The target is a DUF4258 domain-containing protein from a Planctomycetota bacterium.

Target sequence: MNDVRVDYHWDSRPGGNIDHIRDHGLTTTMWETLYLHRHSEWTDKDDATVSVAESRLHGRLYRIVYEVDDGITPIAIIPITGFPITGFPIPRRALRRTP

Starting antibody Fv, numbered sequentially along each chain: VH: QVQLQESGPGLVAPSQSLSITCTVSGFSLTDYNVNWVRQPPGKGLEWLGMINLIGDPSYNSALKSRLSISKDNSKSQVFLKMNSLHTDDTARYYCAREDSPGMDYWGQGTTVTVSS VL: DIVLTQSPASLSASVGETVTITCRASGNIYGQLAWYQQKQGKSPQLLVYYASNLADGVPSRFSGSGSGTQYSLKINSLQPDDFGSYYCQHSFSRRTFGGGTKLEIK

Folding the sequences together gives this model.
């Protein structure tokens, strides 16, 4: 259980990382939620500075790609991209559960 | 089954506008990006643009000033408009669904000929 | 914008041979590369997504690899049905296709 605060480094310039995630239908808020709830994480096999994680939002599986700068406080997360892994539809909320 | 089908004008004169409709079935446009890709006769594939699942379009930088992409989720239709046509715009035009970083289902394409 | 340089532009090979097609990106695309096969007169078909994952129904003699800026498609034990054109495509910043590779029977 980790309550470590992080700073997300977003670049709103044309061609920055906000544009990269928007192409896949992600807002910065969605991306940050995916990061916070990630259930797996590994480093890229060919670039040890690049982290990859998988996470689920509204039932859809996503992959997010980022760099981590843990040499500063708070730790900086530098988002690179994010996209859905499969075409799973967003699950409809179950009807109200009866007690 | 997932299907995409393009419908366009066939023959168009130079300087006029092109409009193509992509009608999809077997999936919701709120769940997938849709791309537009063209192929001139005997040449390679050229990406024109896309519209993402939340309705934001993106365009090929070289063509952006002439392109407009939109969709109607309730009609399962994606629209491509290209202004100021040239004979170089003669091509087969495809729409394709994107799942993860890959276009997994393609329409059969529609041929557009730009000729005086 | 990221440019994909695909090599070779054309390739002749015999049934049973193994071939490799390469795709070089002008900048890091973080594995967001797909490969397509297009047979004459047909729509493209997805072979590989996210650099190395085979699309459904694609024979295991196809394999993709690479990371960063260097990617490859390998086709083992060529079959007659494998001849046609092949394209790489990235989805990191917008989308771009490589110039294509025409694979012809020798």
């Amino acid at each position: 259980m980790n309550d470590v605060r992080v700073d997300y480094h977003w670049d709103s310039r044309p061609g920055g990382n906000i544009d990269h995630i928007r192409d896949h239908g992600l807002t910065t808020t969605m991306w940050e939620t995916l990061y916070l709830h990630r259930h797996s994480e590994w480093t890229d096999k060919d670039d040890a500075t690049v982290s990859v994680a998988e996470s689920r939002l509204h039932g859809r599986l996503y992959r997010i790609v980022y760099e981590v700068d843990d040499g500063i406080t708070p730790i900086a997360i530098i988002p690179i991209t994010g996209f859905p892994i499969t075409g799973f539809p967003i699950p409809r909320r179950a009807l109200r559960r009866t007690p | 089954q997932v299907q995409l089908q393009e419908s366009g004008p066939g023959l168009v004169a130079p300087s006029q506008s092109l409009s193509i409709t992509c009608t999809v079935s077997g999936f919701s446009l709120t769940d997938y990006n849709v791309n537009w890709v063209r192929q001139p006769p005997g040449k390679g594939l050229e990406w024109l643009g896309m519209i993402n699942l939340i309705g934001d379009p993106s365009y090929n930088s070289a063509l952006k000033s002439r392109l407009s992409i939109s969709k109607d989720n309730s009609k399962s239709q994606v629209f491509l408009k290209m202004n100021s046509l040239h004979t170089d715009d003669t091509a087969r035009y495809y729409c394709a669904r994107e799942d993860s970083p890959g276009m997994d289902y393609w329409g059969q394409g529609t041929t557009v000929t730009v000729s005086s | 914008d990221i440019v994909l340089t695909q090599s070779p532009a054309s390739l002749s090979a015999s049934v049973g041979e193994t071939v490799t097609i390469t795709c070089r990106a002008s900048g890091n695309i973080y594995g967001q590369l797909a490969w397509y096969q297009q047979k004459q007169g047909k729509s493209p078909q997805l072979l590989v997504y996210y650099a190395s994952n085979l699309a459904d129904g694609v024979p295991s003699r196809f394999s993709g690899s690479g990371s960063g800026t260097q990617y490859s498609l390998k086709i083992n034990s060529l079959q007659p049905d494998d001849f046609g054109s092949y394209y790489c495509q990235h989805s990191f910043s917008r989308r771009t296709f490589g110039g294509g590779t025409k694979l012809e029977i020798k």

Every structure and effect reported here rests on a model's computed assessment of the interface, not on measurement.

The first round combines heavy-chain E98R with light-chain R95P and is predicted to weaken binding sharply. In the starting design, E98 in CDR-H3 only grazes target H24, while R95 in CDR-L3 forms a salt bridge with target D23. One swap reverses a charge and the other removes one while constraining the backbone. The variant has no reliable pose, so the cause is uncertain, and the starting design remains the current lead.

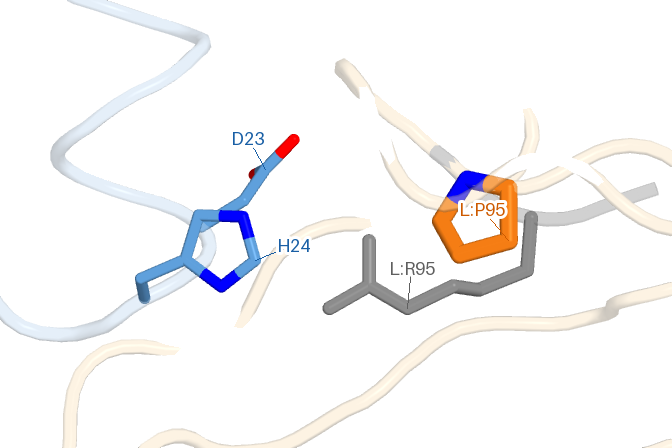
Light-chain R95P beside target D23 and H24, with the old side chain gray, the new one orange and the target's residues blue. In every panel, a dashed line is a polar contact in that particular model; the text goes by what most predictions agree on, which may be fewer bonds.

With heavy-chain D31V and light-chain Y30I, the antibody is far less likely to bind, by the model. D31 in CDR-H1 holds target R60 through a salt bridge and a backbone hydrogen bond, and Y30 in CDR-L1 rests on target V50, V65 and I80. Valine cannot pair with a charge, and isoleucine offers less surface than an aromatic ring. Either may matter, but no dependable complex emerges to tell.

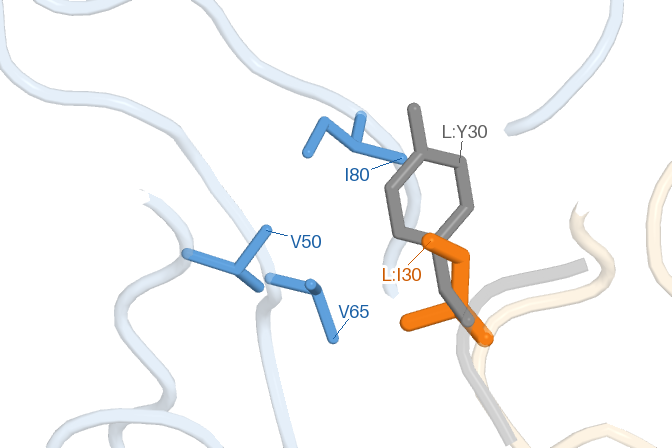
Light-chain Y30I with target V50, V65 and I80.

Heavy-chain D99M together with light-chain R95K leaves predicted binding about the same. Methionine keeps the CDR-H3 contact with target T86 but gives up the hydrogen bond to the backbone of target G87. Lysine, although still positive, fails to hold target D23. Neither polar link appears essential, and the current lead stays.

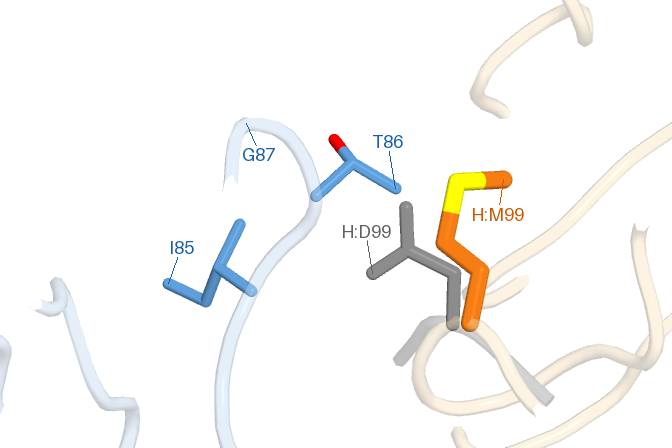
Heavy-chain D99M near target I85, T86 and G87.

The next round, heavy-chain M50E with light-chain F92Q, is predicted to weaken binding. M50 in CDR-H2 lies against target D23, so glutamate brings two negative charges together. In CDR-L3, F92 nestles among target H20, I80 and T81, which glutamine merely brushes. Repulsion and poorer packing are both plausible costs.

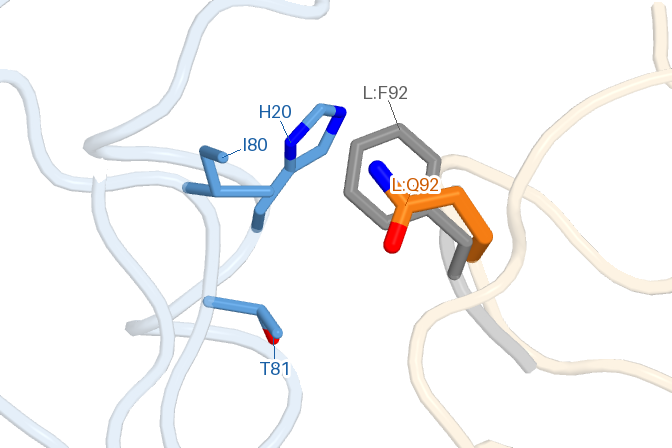
Light-chain F92Q with target H20, I80 and T81.

Pairing heavy-chain Y32M with light-chain S91Y makes the design less likely to bind, by the model. In CDR-H1, methionine trades tyrosine's hydrogen bond to the target G87 backbone for contact with target F88, and heavy-chain D99 also loses its bond to G87. Light-chain Y91 gains a hydrogen bond to target H24, though through its backbone, so the new ring need not be contributing. The gains evidently fall short.

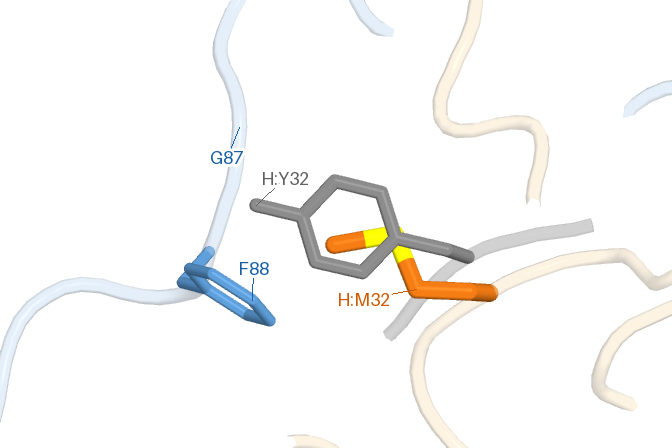
Heavy-chain Y32M beside target G87 and F88.

Two neighboring swaps in CDR-H2, heavy-chain N52D and L53I, are predicted to weaken binding greatly. N52 hydrogen-bonds to the backbone of target R22, and L53 leans on target G25. Aspartate lacks asparagine's donor group and adds a charge near target D23, while isoleucine branches closer to the main chain. These are possible explanations only, as the model cannot place the variant with confidence.

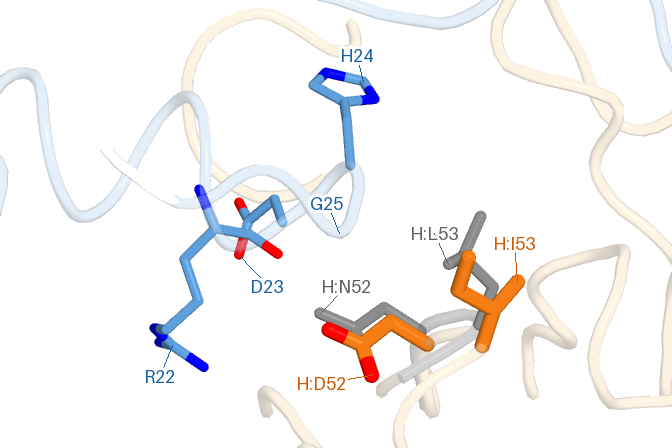
Heavy-chain N52D and L53I, laid onto the earlier design's pose, with target R22, D23, H24 and G25.

A variant carrying heavy-chain D99Y and light-chain F92S is much less likely to bind, by the model. A bulky ring replaces the aspartate beside target T86 and G87, and a small hydroxyl replaces the ring that covers target H20, I80 and T81. No trustworthy pose results. Both replacements of F92 accompany a setback, suggesting that its packing matters, although neither comes alone.

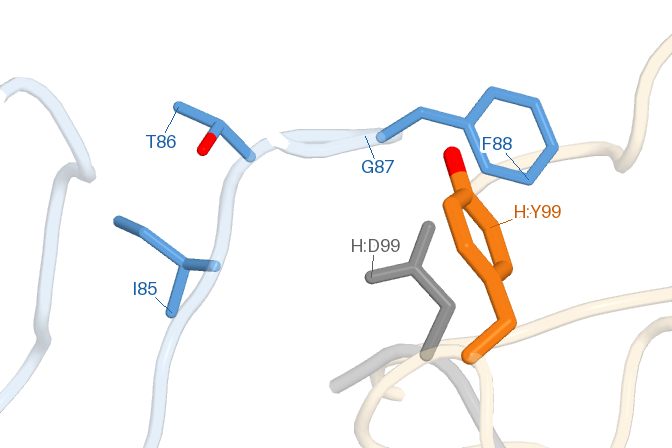
Heavy-chain D99Y near target I85, T86, G87 and F88.

For heavy-chain S100A with light-chain Y30L, binding is predicted to weaken severely. S100 in CDR-H3 touches target I85 and hydrogen-bonds to the backbone of target I85 and T86, using a hydroxyl that alanine lacks. Leucine stays hydrophobic but may not span target V50, V65 and I80 as tyrosine does. With the pose unresolved, this round cannot separate the two effects.

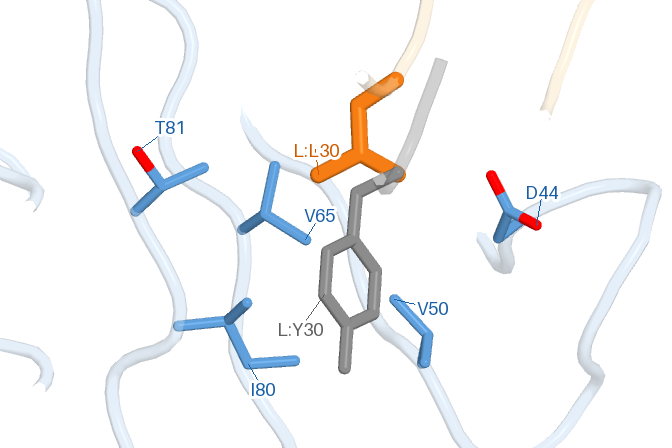
Light-chain Y30L with target D44, V50, V65, I80 and T81.

Heavy-chain Y32L and E98Y together are predicted to weaken binding by a wide margin. Leucine cannot reproduce tyrosine's hydrogen bond to target G87, and a large ring arrives where glutamate scarcely reaches target H24. The model finds no convincing arrangement. As with the earlier arginine, a bigger residue at heavy-chain position 98 might disturb CDR-H3 itself.

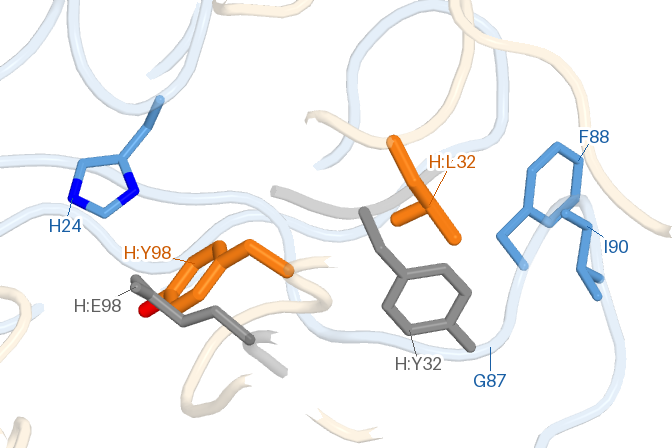
Heavy-chain Y32L and E98Y with target H24, G87, F88 and I90.

Combining heavy-chain S100D with light-chain S91G brings no clear change in predicted binding. The pose shifts, and D100 leaves target I85 and T86 to touch target P84 and hydrogen-bond to target H24. The backbones of light-chain G91 and F92 also bond to H24, and light-chain S93 meets target H20. These gains seem to offset the loss of two salt bridges, from heavy-chain D31 to target R60 and from light-chain R95 to target D23. The current lead is retained.

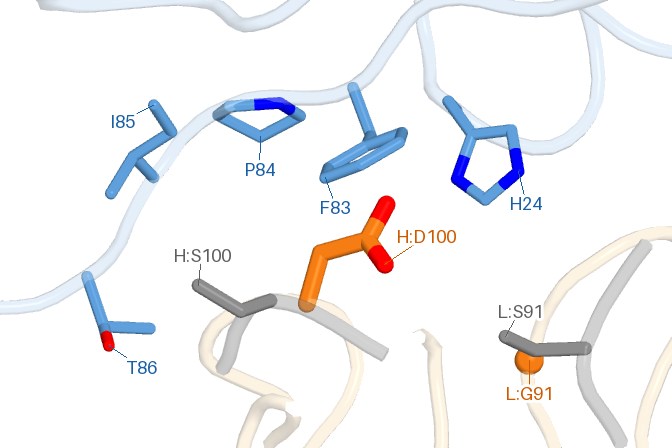
Heavy-chain S100D and light-chain S91G with target H24, F83, P84, I85 and T86.

After heavy-chain Y32F and S100G, the antibody is about as likely to bind as the current lead, by the model. Both hydroxyls disappear, along with their hydrogen bonds to the backbone of target I85, T86 and G87. F32 only skims target G87 and F88, and G100 hardly reaches target P84. Those bonds therefore appear dispensable, but dropping them brings no advance.

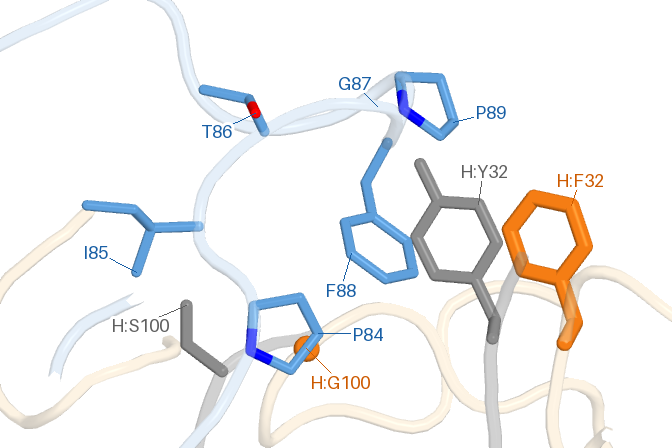
Heavy-chain Y32F and S100G along the target stretch from P84 to P89.

The heavy-chain swaps L53T and E98S are predicted to weaken binding. Both side chains become shorter, and neither keeps a stable contact: T53 loses target G25 and S98 loses the faint touch on target H24. The pose moves, and heavy-chain D31 no longer forms its salt bridge with target R60. Reach may matter at either site, and the starting design still leads.

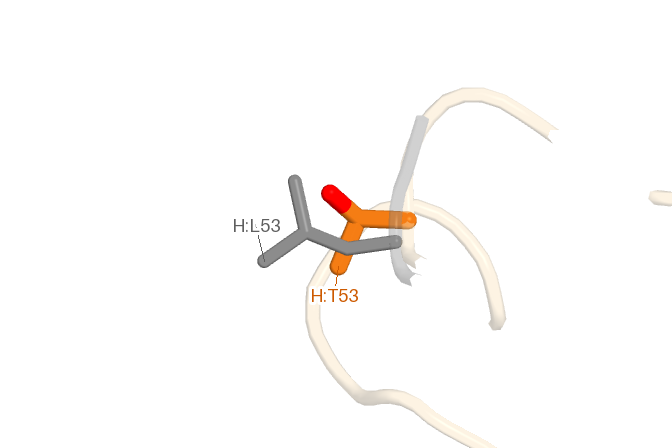
Heavy-chain L53T, with the old binder laid onto the new pose and no target residue close enough to be drawn.

Introducing heavy-chain N33R and light-chain Y30Q leaves the design far less likely to bind, by the model. A long, charged side chain displaces the compact CDR-H1 asparagine that bonds to the backbone of target D23, and a polar amide replaces the ring on target V50, V65 and I80. The complex cannot be modelled reliably. Every replacement of Y30 accompanies this result, which implicates the tyrosine without isolating it.

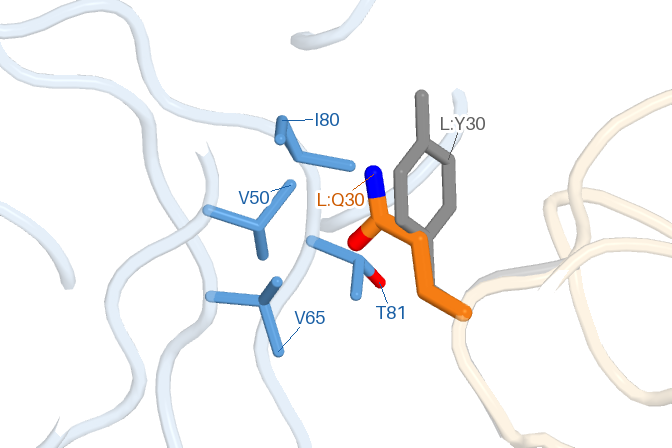
Light-chain Y30Q, laid onto the earlier design's pose, with target V50, V65, I80 and T81.

Heavy-chain L53Q with S100A is predicted to strengthen binding, and this variant becomes the current lead. Glutamine keeps leucine's contact with target G25 and adds a hydrogen bond to its backbone, a natural partner for an amide. Alanine gives up serine's hydrogen bonds and settles against target P84.

Nearby contacts reorganize. Heavy-chain D99 releases target G87 and takes over the salt bridge to target R60 from heavy-chain D31, which now touches target F88. Light-chain Y30 reaches target T81, while light-chain R95 loses its salt bridge. Neither swap can claim the gain alone, but since S100A is tolerated here, Y30L looks the likelier cause of their earlier joint setback.

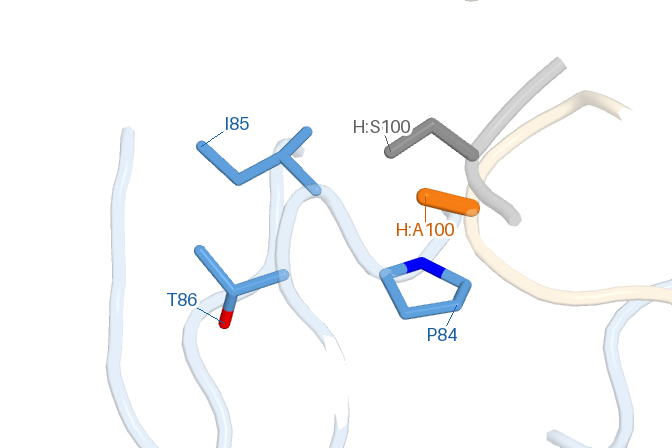
Heavy-chain S100A beside target P84, I85 and T86.

Adding heavy-chain Y32D and light-chain Q32L makes the antibody more likely to bind, by the model. In the current lead, heavy-chain Y32 rests on target F88; aspartate instead forms a salt bridge with target R60, an option unavailable to the methionine, leucine and phenylalanine tried there. In CDR-L1, leucine surrenders glutamine's hydrogen bonds to target H24 and T81 but lies against both H24 and target F83.

Heavy-chain P101 also gains contact with H24, while heavy-chain N33 loses its bond to target D23 and light-chain Y30 leaves T81. Charge pairing and nonpolar contact with the two rings plausibly outweigh these losses, and both swaps are carried forward.

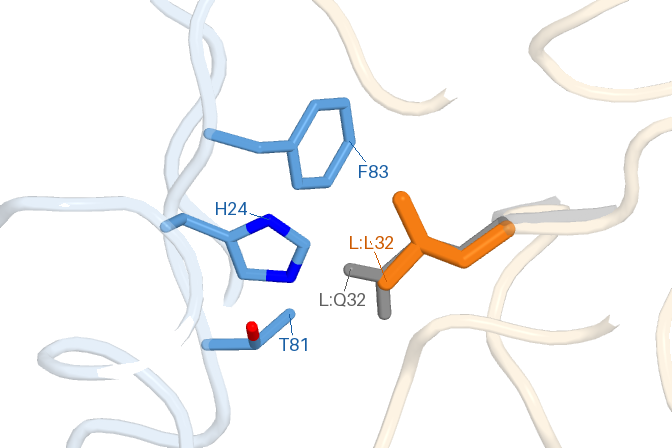
Light-chain Q32L with target H24, T81 and F83.

On that background, heavy-chain N33I and D99G are predicted to strengthen binding further, giving a new current lead. N33 by now only brushes target D23, H24 and G25, whereas isoleucine sits against H24. Glycine removes the D99 salt bridge to target R60, perhaps affordable because heavy-chain D32 pairs with the same arginine. Heavy-chain Q53 leaves G25 to bond with the H24 backbone, and light-chain Y30 loses target V65. Better enclosure of H24 may explain the gain, though added flexibility in CDR-H3 could also contribute.

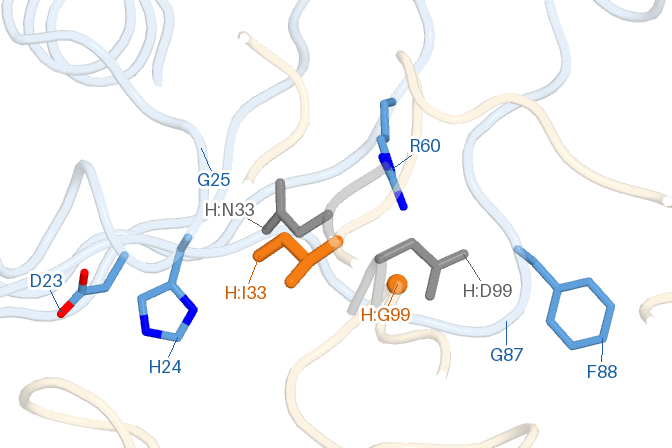
Heavy-chain N33I and D99G with target D23, H24, G25, R60, G87 and F88.

The best design overall carries heavy-chain Y32D, N33I, L53Q, D99G and S100A, plus light-chain Q32L. By the model, it is far more likely to bind than the starting antibody, and its interface is predicted with confidence.

Final sequence: VH: QVQLQESGPGLVAPSQSLSITCTVSGFSLTDDIVNWVRQPPGKGLEWLGMINQIGDPSYNSALKSRLSISKDNSKSQVFLKMNSLHTDDTARYYCAREGAPGMDYWGQGTTVTVSS VL: DIVLTQSPASLSASVGETVTITCRASGNIYGLLAWYQQKQGKSPQLLVYYASNLADGVPSRFSGSGSGTQYSLKINSLQPDDFGSYYCQHSFSRRTFGGGTKLEIK

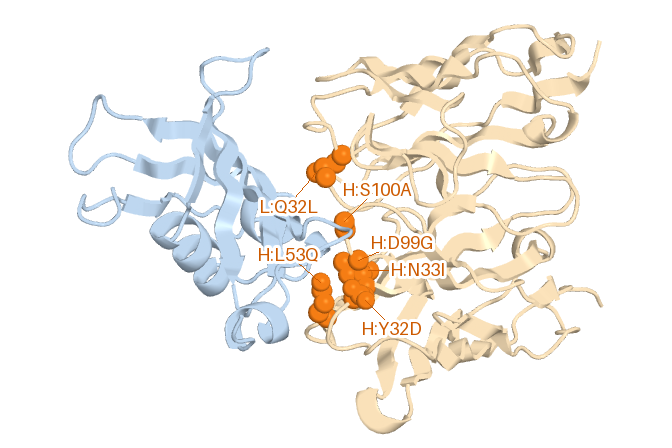
The whole final complex, with the target pale blue, the binder pale orange and side chains that differ from the start as orange spheres.

The predictions favor a binder that surrounds target H24 and F83 with nonpolar side chains, here heavy-chain I33 and P101 and light-chain L32, with light-chain Y50 covering F83 and target R63. They favor keeping aromatic rings at light-chain positions 30 and 92, against target I80 and the adjoining H20 and T81. The target backbone from R22 to H24 suits hydrogen-bonding partners such as the amides of heavy-chain N52 and Q53, and target R60 suits a carboxylate, supplied by heavy-chain D32. Small residues suffice at heavy-chain positions 99 and 100, where hydrogen bonds to target I85 through G87 appear optional.

The predictions disfavor a negative charge beside target D23, loss of either of those two light-chain rings, and replacement of heavy-chain E98, despite its slight contact with the target. Because every swap comes with a partner, these preferences are inferred from combinations.